# Side-chain substitutions in an antibody Fv designed against an ArsR family transcriptional regulator

Target, the ArsR family regulator: MEDKNESLKERILKEMTVDYSNALEKNFEIAKQMVQITKEGKINVLKKESLTVREQIQAYLIGKLYAKVAGLTDNEFVGNKEFEDELGLPGGSLRPQLKNLRDSNQISQKKSGNNVLHFMPLNLVERTLNDLKVKLK

Starting antibody Fv: VH: QVQLVQSGAEVKKPGASVKVSCKASGYTLTDHNIHWVRQAPGQGLEWVGWINPQIDITFYAQKFRGRVTMTRDTSISTAYMELSRLRSDDTAVYYCARVGEGYRYEGFGYWGRGTLVTVSS VL: QAVLTQPPSVSGAPGQRVTISCTGSSSNIGAGMAVHWYQQLPGTAPKLLIYGNNNRASGVPDRFSGSKSGTSASLAITGLQAEDEADYYCQSYDSSLYARVFGGGTQLTVL

A model of the two together, with the target as the first chain:
């Protein structure tokens, strides 16, 4: 028997860590059923009539992640004005749903000065897409 | 506050390589793509490419493909640009840049001070 | 060669108005891509002046403004001051190159 000299730290790093850097590639085929990205970098949420405001927010944020990979945007953070303009929804419809999504850890927030920006963390991409896909059967 | 701190000036001979660093502070490096832009003496701005430091994907302007490599080390919040097989016309100030916060389809709101790379025999 | 075309130089007297043009194509400005403007003082990094066609960056005086129409964009500077003497660059995104593209730069001289 050979003594293990490997530290608990090394074993945790090898066996208990998860790398979400491939989440976008792994889930590409599902994502392309939910969003399209124009050459100008505009995110089109597909089948909006079948989605709630919450689901449109989630699909839009996922689209921003893919647009960032394509170099059509440089970050995935979205302010309230952008949601209103791009989803065509009033702020009164968006803000409660954004809060609900934040509070339930289904999206994340980032503070920028006095503004709150929202984004989809990579670790939630697969679950979110699977949930959206089920609703669109 | 967001800052991009670049490595110091370099003097290289033709045929050598140079690696310029860009340390980000005031934000998380993986939140934004990092762009590289160069400017030869007395000349305009020339876009070199970008790196997505979150998933380590890069895209380079056609002129630099095959000679430029962009990398990052997220543990020290630093992006790198390496240019190989240097020629005298690679003499330039090399900038790293990032878009401003909250912008959609944005301009570069944050710039490093630049790194002068001089290629001479 | 720069993808976006700017005049190499413009000049004006203090207090006057100057404009700097930036002409692109159907694959960049004409495709609806935003135009950004930078000021570069000698020996310094570029500084963002205008983003998203017509929004002033923080700290930029009201006398700077931007506009876009068709395949072209314009930076206007009113109330010209000596401190405005600098190089000015436009920038956009080109959807066929998948690349950020700059104008060749315009040297503004204040007479």
């Amino acid at each position: 028997m050979e003594d293990k000299n490997e530290s608990l730290k090394e074993r945790i790093l090898k066996e208990m860590t998860v790398d979400y850097s491939n989440a976008l590639e792994k889930n590409f085929e599902i994502a392309k059923q939910m969003v399209q990205i124009t050459k100008e970098g505009k995110i089109n949420v597909l089948k909006k009539e079948s989605l709630t405001v919450r689901e449109q927010i989630q699909a839009y944020l996922i689209g921003k992640l893919y647009a960032k990979v394509a170099g059509l945007t440089d970050n995935e953070f979205v302010g309230n004005k952008e949601f209103e303009d791009e989803l065509g929804l009033p702020g009164g419809s968006l803000r409660p749903q954004l809060k609900n999504l934040r509070d339930s850890n289904q999206i994340s927030q980032k503070k920028s000065g006095n503004n709150v920006l929202h984004f989809m963390p990579l670790n939630l991409v697969e679950r979110t897409l699977n949930d959206l896909k089920v609703k669109l059967k | 506050q967001v800052q991009l701190v670049q490595s110091g000036a370099e003097v290289k001979k033709p045929g050598a390589s140079v690696k310029v660093s860009c340390k980000a502070s005031g934000y998380t490096l993986t939140d934004h793509n990092i762009h590289w832009v160069r400017q030869a003496p007395g000349q305009g701005l020339e876009w070199v490419g970008w790196i997505n430091p979150q998933i380590d994907i890069t895209f380079y302007a056609q002129k630099f493909r095959g000679r430029v490599t962009m990398t990052r080390d997220t543990s020290i919040s630093t992006a790198y640009m390496e240019l190989s097989r240097l020629r005298s016309d690679d003499t330039a100030v090399y900038y790293c840049a990032r878009v401003g916060e909250g912008y959609r389809y944005e301009g570069f709101g944050y710039w490093g001070r630049g790194t002068l790379v001089t290629v001479s025999s | 060669q720069a993808v976006l075309t700017q005049p190499p130089s413009v000049s004006g007297a203090p207090g006057q108005r100057v404009t700097i043009s930036c002409t692109g194509s159907s694959s960049n400005i004409g495709a609806g891509m935003a135009v950004h403007w930078y000021q570069q003082l000698p020996g310094t990094a570029p500084k963002l002046l205008i983003y998203g066609n017509n929004n002033r960056a923080s700290g930029v005086p009201d006398r700077f403004s931007g506009s876009k129409s068709g395949t072209s964009a314009s930076l206007a500077i009113t109330g010209l001051q000596a401190e405005d003497e600098a190089d000015y660059y436009c920038q956009s995104y080109d959807s066929s190159l998948y690349a950020r593209v700059f104008g060749g730069g315009t040297q503004l001289t204040v007479l």

The site centred on the target's helical residues K68 and V69 and the loop that follows them, from G71 to F77. Within that loop, D74 was surrounded by heavy-chain N33, H35 and V99 and light-chain R100. The heavy chain also reached the target's S21, E86, K110 and L122, while the light chain lay against a second target loop at K39 and E40.

All structures and outcomes described here were predicted by computation, and none was measured in an experiment. Residues are numbered sequentially along each chain, not by an antibody convention. Each candidate was made from, and compared with, the best design up to that point, called the parent sequence.

## 1. Heavy-chain Y103F

This substitution removed the hydroxyl from a CDR-H3 tyrosine that had no consistent contact with the target. The candidate scored far below the parent sequence, and tyrosine was kept.

The complex could not be modelled reliably, and the starting contacts did not explain so large a loss. Since the two side chains differ only in the hydroxyl, a polar role for that group is a reasonable inference.

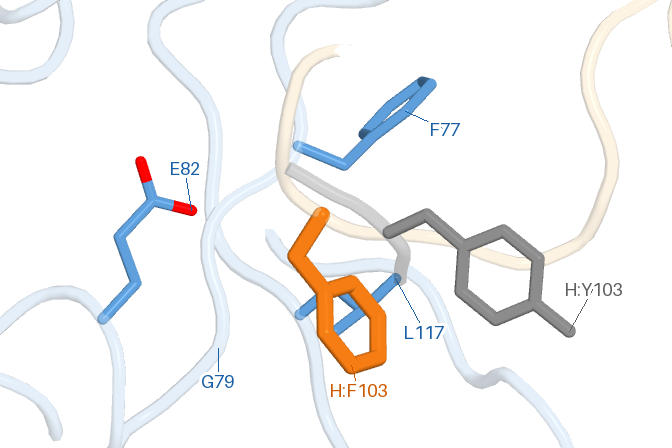
Heavy-chain Y103F, with the old side chain in gray, the new one in orange and target residues F77, G79, E82 and L117 in blue. The close-ups each come from a single predicted structure, whose polar contacts are dashed; the description keeps to bonds found in a majority of the models.

## 2. Light-chain M33D

In CDR-L1, light-chain M33 rested against the target's K39 and E40. With aspartate in its place, the design scored far below the parent sequence, which was retained.

No dependable binding arrangement emerged. Methionine is long, flexible and nonpolar, a good match for the hydrocarbon stems of lysine and glutamate. The shorter aspartate probably gave up that fit, and its charge may have been repelled by E40 despite the neighbouring lysine.

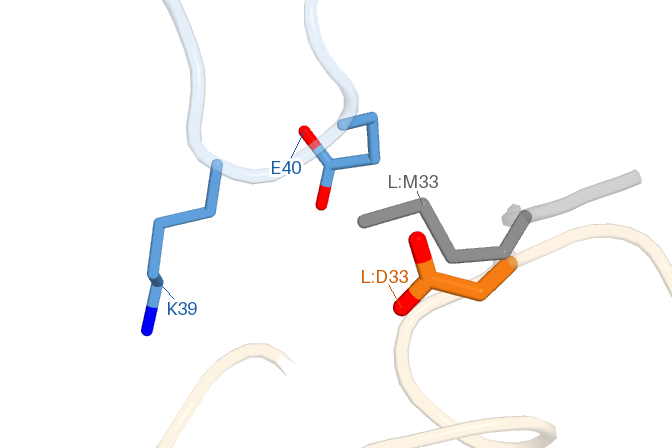
Light-chain M33D beside target residues K39 and E40.

## 3. Light-chain R100E

Light-chain R100, in CDR-L3, formed a salt bridge with the target's D74, and glutamate reversed its charge. This candidate scored below the parent sequence and was set aside.

Its placement on the target was uncertain. The likely cause was electrostatic: D74 would have lost a positive partner and faced another carboxylate instead.

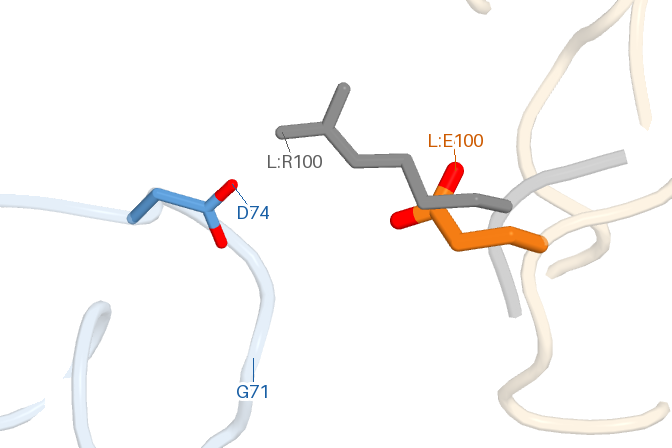
Light-chain R100E with target residues G71 and D74.

## 4. Light-chain M33F

Phenylalanine replaced the CDR-L1 methionine that lay along the target's K39 and E40. The result scored below the parent sequence, so methionine stayed.

The model was too uncertain to assign new contacts. The loss was smaller than with aspartate, suggesting that nonpolar character counted for something here. A rigid ring, however, may have followed the surface of this loop less well than a flexible chain.

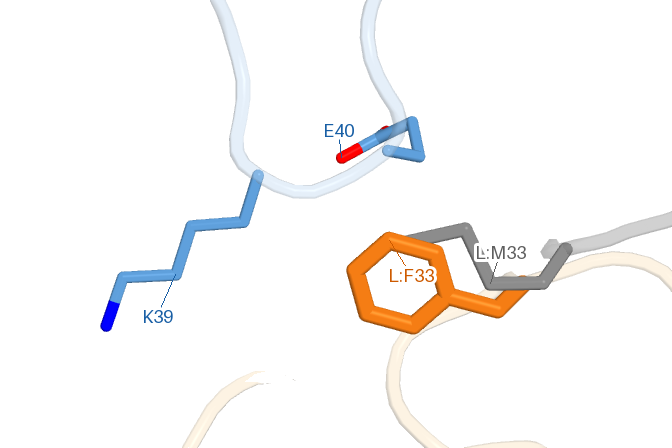
Light-chain M33F beside target residues K39 and E40.

## 5. Light-chain R100Y

Here the CDR-L3 arginine that paired with the target's D74 became a neutral, aromatic tyrosine. The design scored far below the parent sequence, and arginine was retained.

The antibody could not be placed on the target with confidence. Both replacements at this position removed the positive charge, which pointed to the salt bridge as the common loss. Charge alone did not explain why tyrosine fared worse than glutamate; its broad ring may also have fitted poorly.

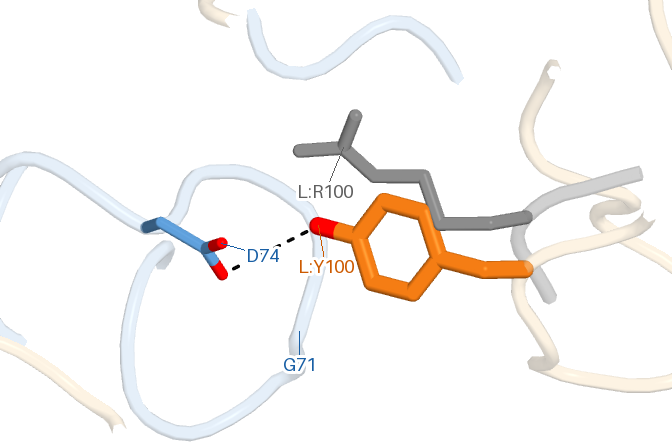
Light-chain R100Y with target residues G71 and D74.

## 6. Heavy-chain N33Q

Heavy-chain N33, in CDR-H1, sat against the target's K68 and D74 and shared a backbone-to-backbone hydrogen bond with D74. Glutamine kept the amide and added a methylene group. The candidate scored far below the parent sequence and was dropped.

No trustworthy contacts could be read from the prediction. The more flexible side chain may have put its amide in an unsuitable position, disturbing the close approach of the two backbones.

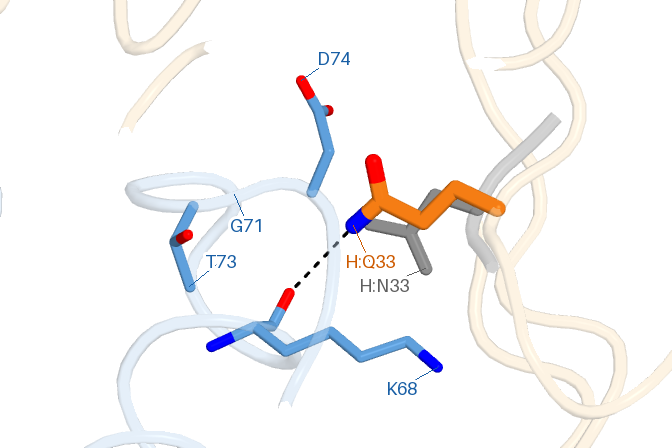
Heavy-chain N33Q among target residues K68, G71, T73 and D74.

## 7. Heavy-chain N33F

The same asparagine, in contact with the target's K68 and D74, was changed to phenylalanine. This design scored below the parent sequence, which again stood.

The geometry of the complex remained unresolved. A phenyl ring offers no ordinary hydrogen-bond donor or acceptor, so it was plausibly a poor neighbour for the target's backbone and the D74 carboxylate.

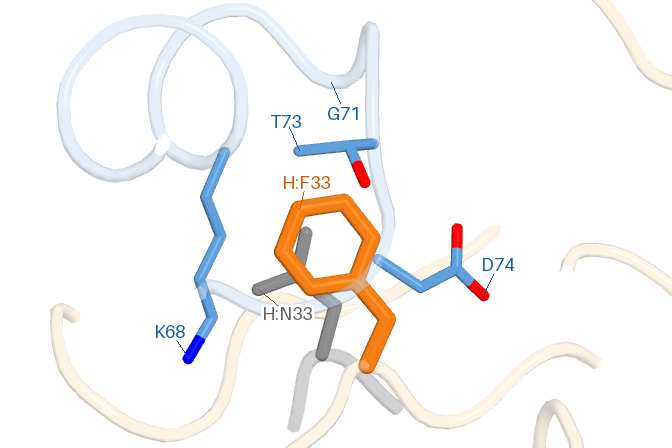
Heavy-chain N33F among target residues K68, G71, T73 and D74.

## 8. Heavy-chain T30W

Heavy-chain T30, in CDR-H1, made a hydrogen bond from its backbone to the target's K68. Tryptophan at this position scored below the parent sequence and was not carried forward.

The prediction gave no reliable complex. Tryptophan has the same backbone groups as threonine, so the original contact did not directly explain the result. The bulky indole may have altered the shape of the loop that presented those groups.

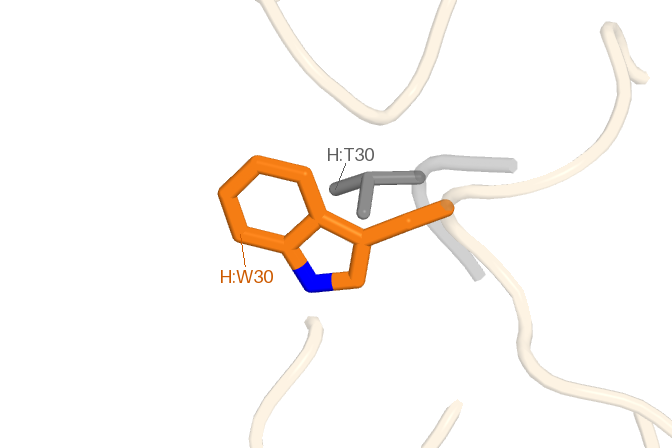
Heavy-chain T30W, with no target residue near enough to be drawn.

## 9. Heavy-chain D31I

Isoleucine replaced heavy-chain D31, a CDR-H1 residue that formed a salt bridge with the target's K110, touched F77 and hydrogen-bonded through its backbone to K68. The candidate scored far below the parent sequence, leaving aspartate in place.

Where the isoleucine would sit could not be established. It could not have paired with K110, however, and any nonpolar contact with F77 apparently failed to compensate. Its branching close to the backbone may also have strained the loop.

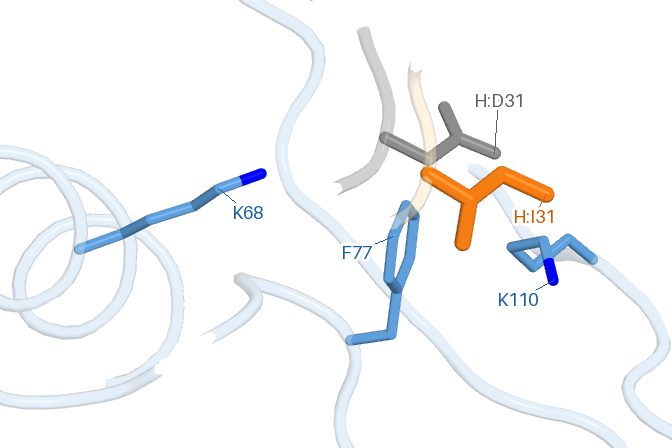
Heavy-chain D31I with target residues K68, F77 and K110.

## 10. Heavy-chain N33H

Histidine took the place of the CDR-H1 asparagine that lay against the target's K68 and D74. This candidate scored above the parent sequence and became the new parent.

The histidine preserved those contacts, including the backbone pairing with D74, and added a hydrogen bond to the backbone of K68. Elsewhere, heavy-chain Q54 gained a hydrogen bond to K68, and heavy-chain R104 shifted its packing from the target's E86 to G41. Imidazole probably suited the site because it holds polar atoms in a compact, rigid ring. Glutamine had offered polarity without rigidity, and phenylalanine rigidity without polarity.

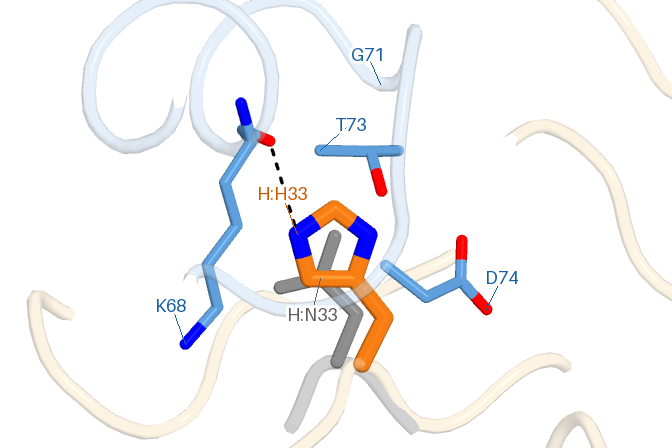
Heavy-chain N33H among target residues K68, G71, T73 and D74.

## 11. Heavy-chain H32Y

The adjacent CDR-H1 residue, heavy-chain H32, leaned on the target's N75 and was exchanged for tyrosine. The design scored about level with the parent sequence, so histidine was kept.

Tyrosine met N75 just as histidine had. The contact seemed to require only a surface that either ring could supply, and the hydroxyl found no new partner on the target.

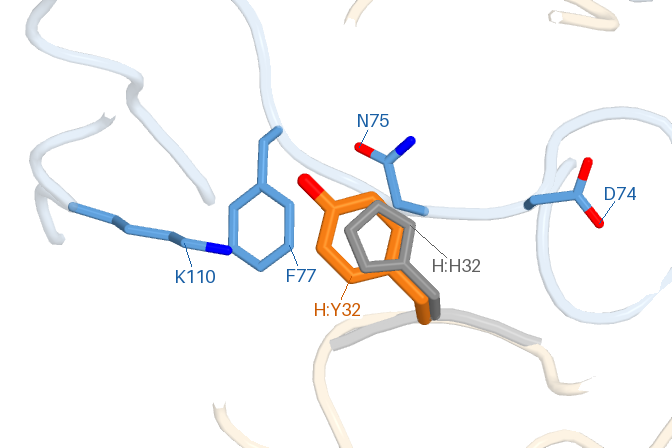
Heavy-chain H32Y with target residues D74, N75, F77 and K110.

## 12. Heavy-chain V99I

At the base of CDR-H3, heavy-chain V99 touched the target's D74. Isoleucine extended this branched side chain by one carbon. Scoring above the parent sequence, the substitution was carried forward alongside heavy-chain N33H.

The isoleucine still contacted D74, and the differences appeared further along the loop. Heavy-chain Y103 gained packing against the target's K81 and a hydrogen bond to E86, while heavy-chain R104 lost its contact with G41. The added bulk may have settled CDR-H3 against the helix carrying K81 and E86. The new hydrogen bond also offered a possible reason for the earlier cost of removing the tyrosine hydroxyl.

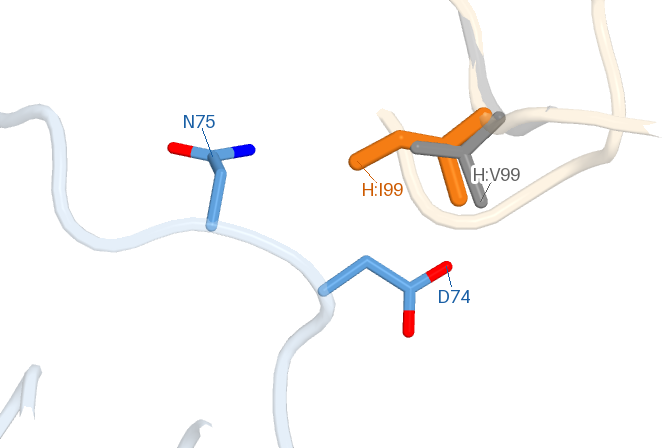
Heavy-chain V99I beside target residues D74 and N75.

## 13. Heavy-chain I55L

Heavy-chain I55, in CDR-H2, lay against the target's S21. Leucine kept its size and nonpolar character but moved the branch point away from the backbone. The candidate scored above the parent sequence and replaced it.

Leucine maintained the contact with S21, and nearby heavy-chain I57 came to rest on the target's V69. Heavy-chain Q54 lost both its hydrogen bond to K68 and its contact with L122. The different branching may have let CDR-H2 seat more favorably, although this mixture of gains and losses did not fully explain the improvement.

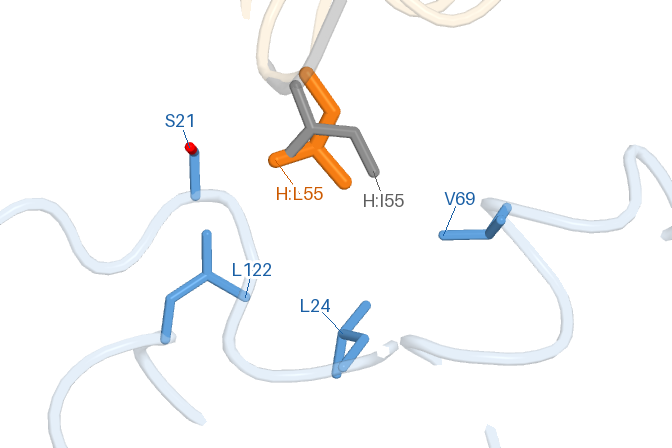
Heavy-chain I55L with target residues S21, L24, V69 and L122.

## 14. Light-chain S95G

Light-chain S95, in CDR-L3, contacted the target's K39, and glycine removed its side chain. This design scored below the parent sequence, and serine was retained.

Glycine only grazed K39. Across the interface, heavy-chain W50 gained a contact with the target's A70, but heavy-chain Y103 lost the hydrogen bond and packing it had made with D85 in the parent. Losing the small support at K39, or loosening the loop, may have shifted the Fv on the target.

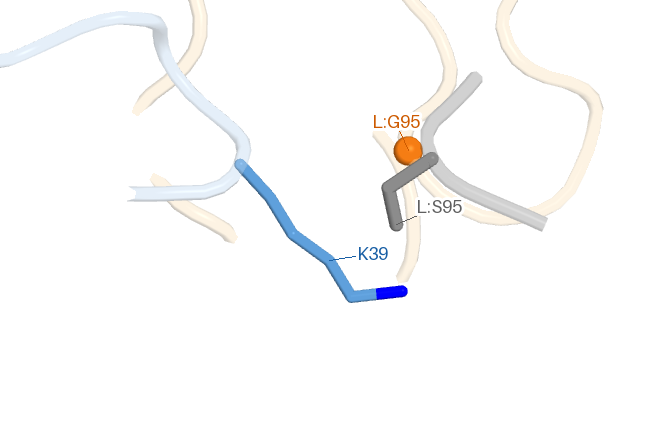
Light-chain S95G beside target residue K39.

## The resulting design

The best sequence of the series: VH: QVQLVQSGAEVKKPGASVKVSCKASGYTLTDHHIHWVRQAPGQGLEWVGWINPQLDITFYAQKFRGRVTMTRDTSISTAYMELSRLRSDDTAVYYCARIGEGYRYEGFGYWGRGTLVTVSS VL: QAVLTQPPSVSGAPGQRVTISCTGSSSNIGAGMAVHWYQQLPGTAPKLLIYGNNNRASGVPDRFSGSKSGTSASLAITGLQAEDEADYYCQSYDSSLYARVFGGGTQLTVL

This design carried heavy-chain N33H + I55L + V99I with an unchanged light chain. It scored far above the starting design, and its interface was predicted with confidence. In that model, heavy-chain H33 made a further hydrogen bond to the target's D74, and heavy-chain Y103 lay along K81, E82 and D85 while hydrogen-bonding to D85 and E86. Heavy-chain R104 formed a salt bridge with E86 but also sat near the target's positively charged K42.

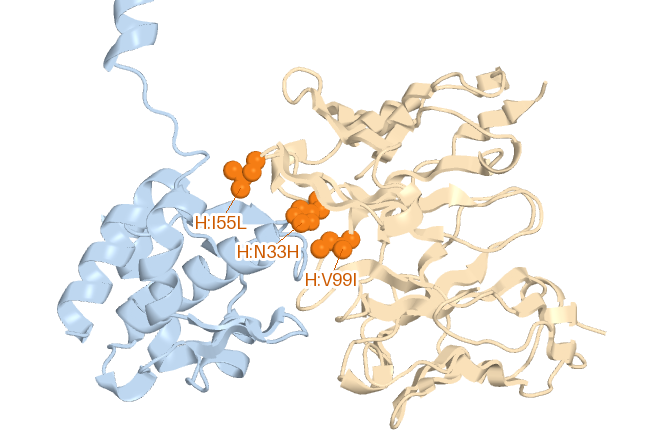
The whole final complex, with the target in pale blue, the antibody in pale orange and the side chains that differ from the start as orange spheres.

## What this target wants from a binder

The predictions favored a closely fitted setting for the target's D74: a positive charge at light-chain 100, a compact hydrogen-bonding ring at heavy-chain 33 and isoleucine over valine at heavy-chain 99. Heavy-chain H35 completed this group, although it was never varied.

Around that centre, they favored an acidic residue at heavy-chain 31 opposite K110 and a tyrosine at heavy-chain 103 facing D85 and E86. Leucine was preferred at heavy-chain 55, beside S21. The target's K39 loop was best served by a flexible nonpolar chain at light-chain 33 and by serine rather than glycine at light-chain 95. Heavy-chain 32 accepted either histidine or tyrosine.

The predictions disfavored breaking the salt bridges to D74 or K110, removing the hydroxyl of heavy-chain Y103, and placing an acid or a phenyl ring at light-chain 33. They also went against tryptophan at heavy-chain 30 and glutamine or phenylalanine at heavy-chain 33. The gains in predicted binding came from modest changes of shape that preserved each position's polar or nonpolar character.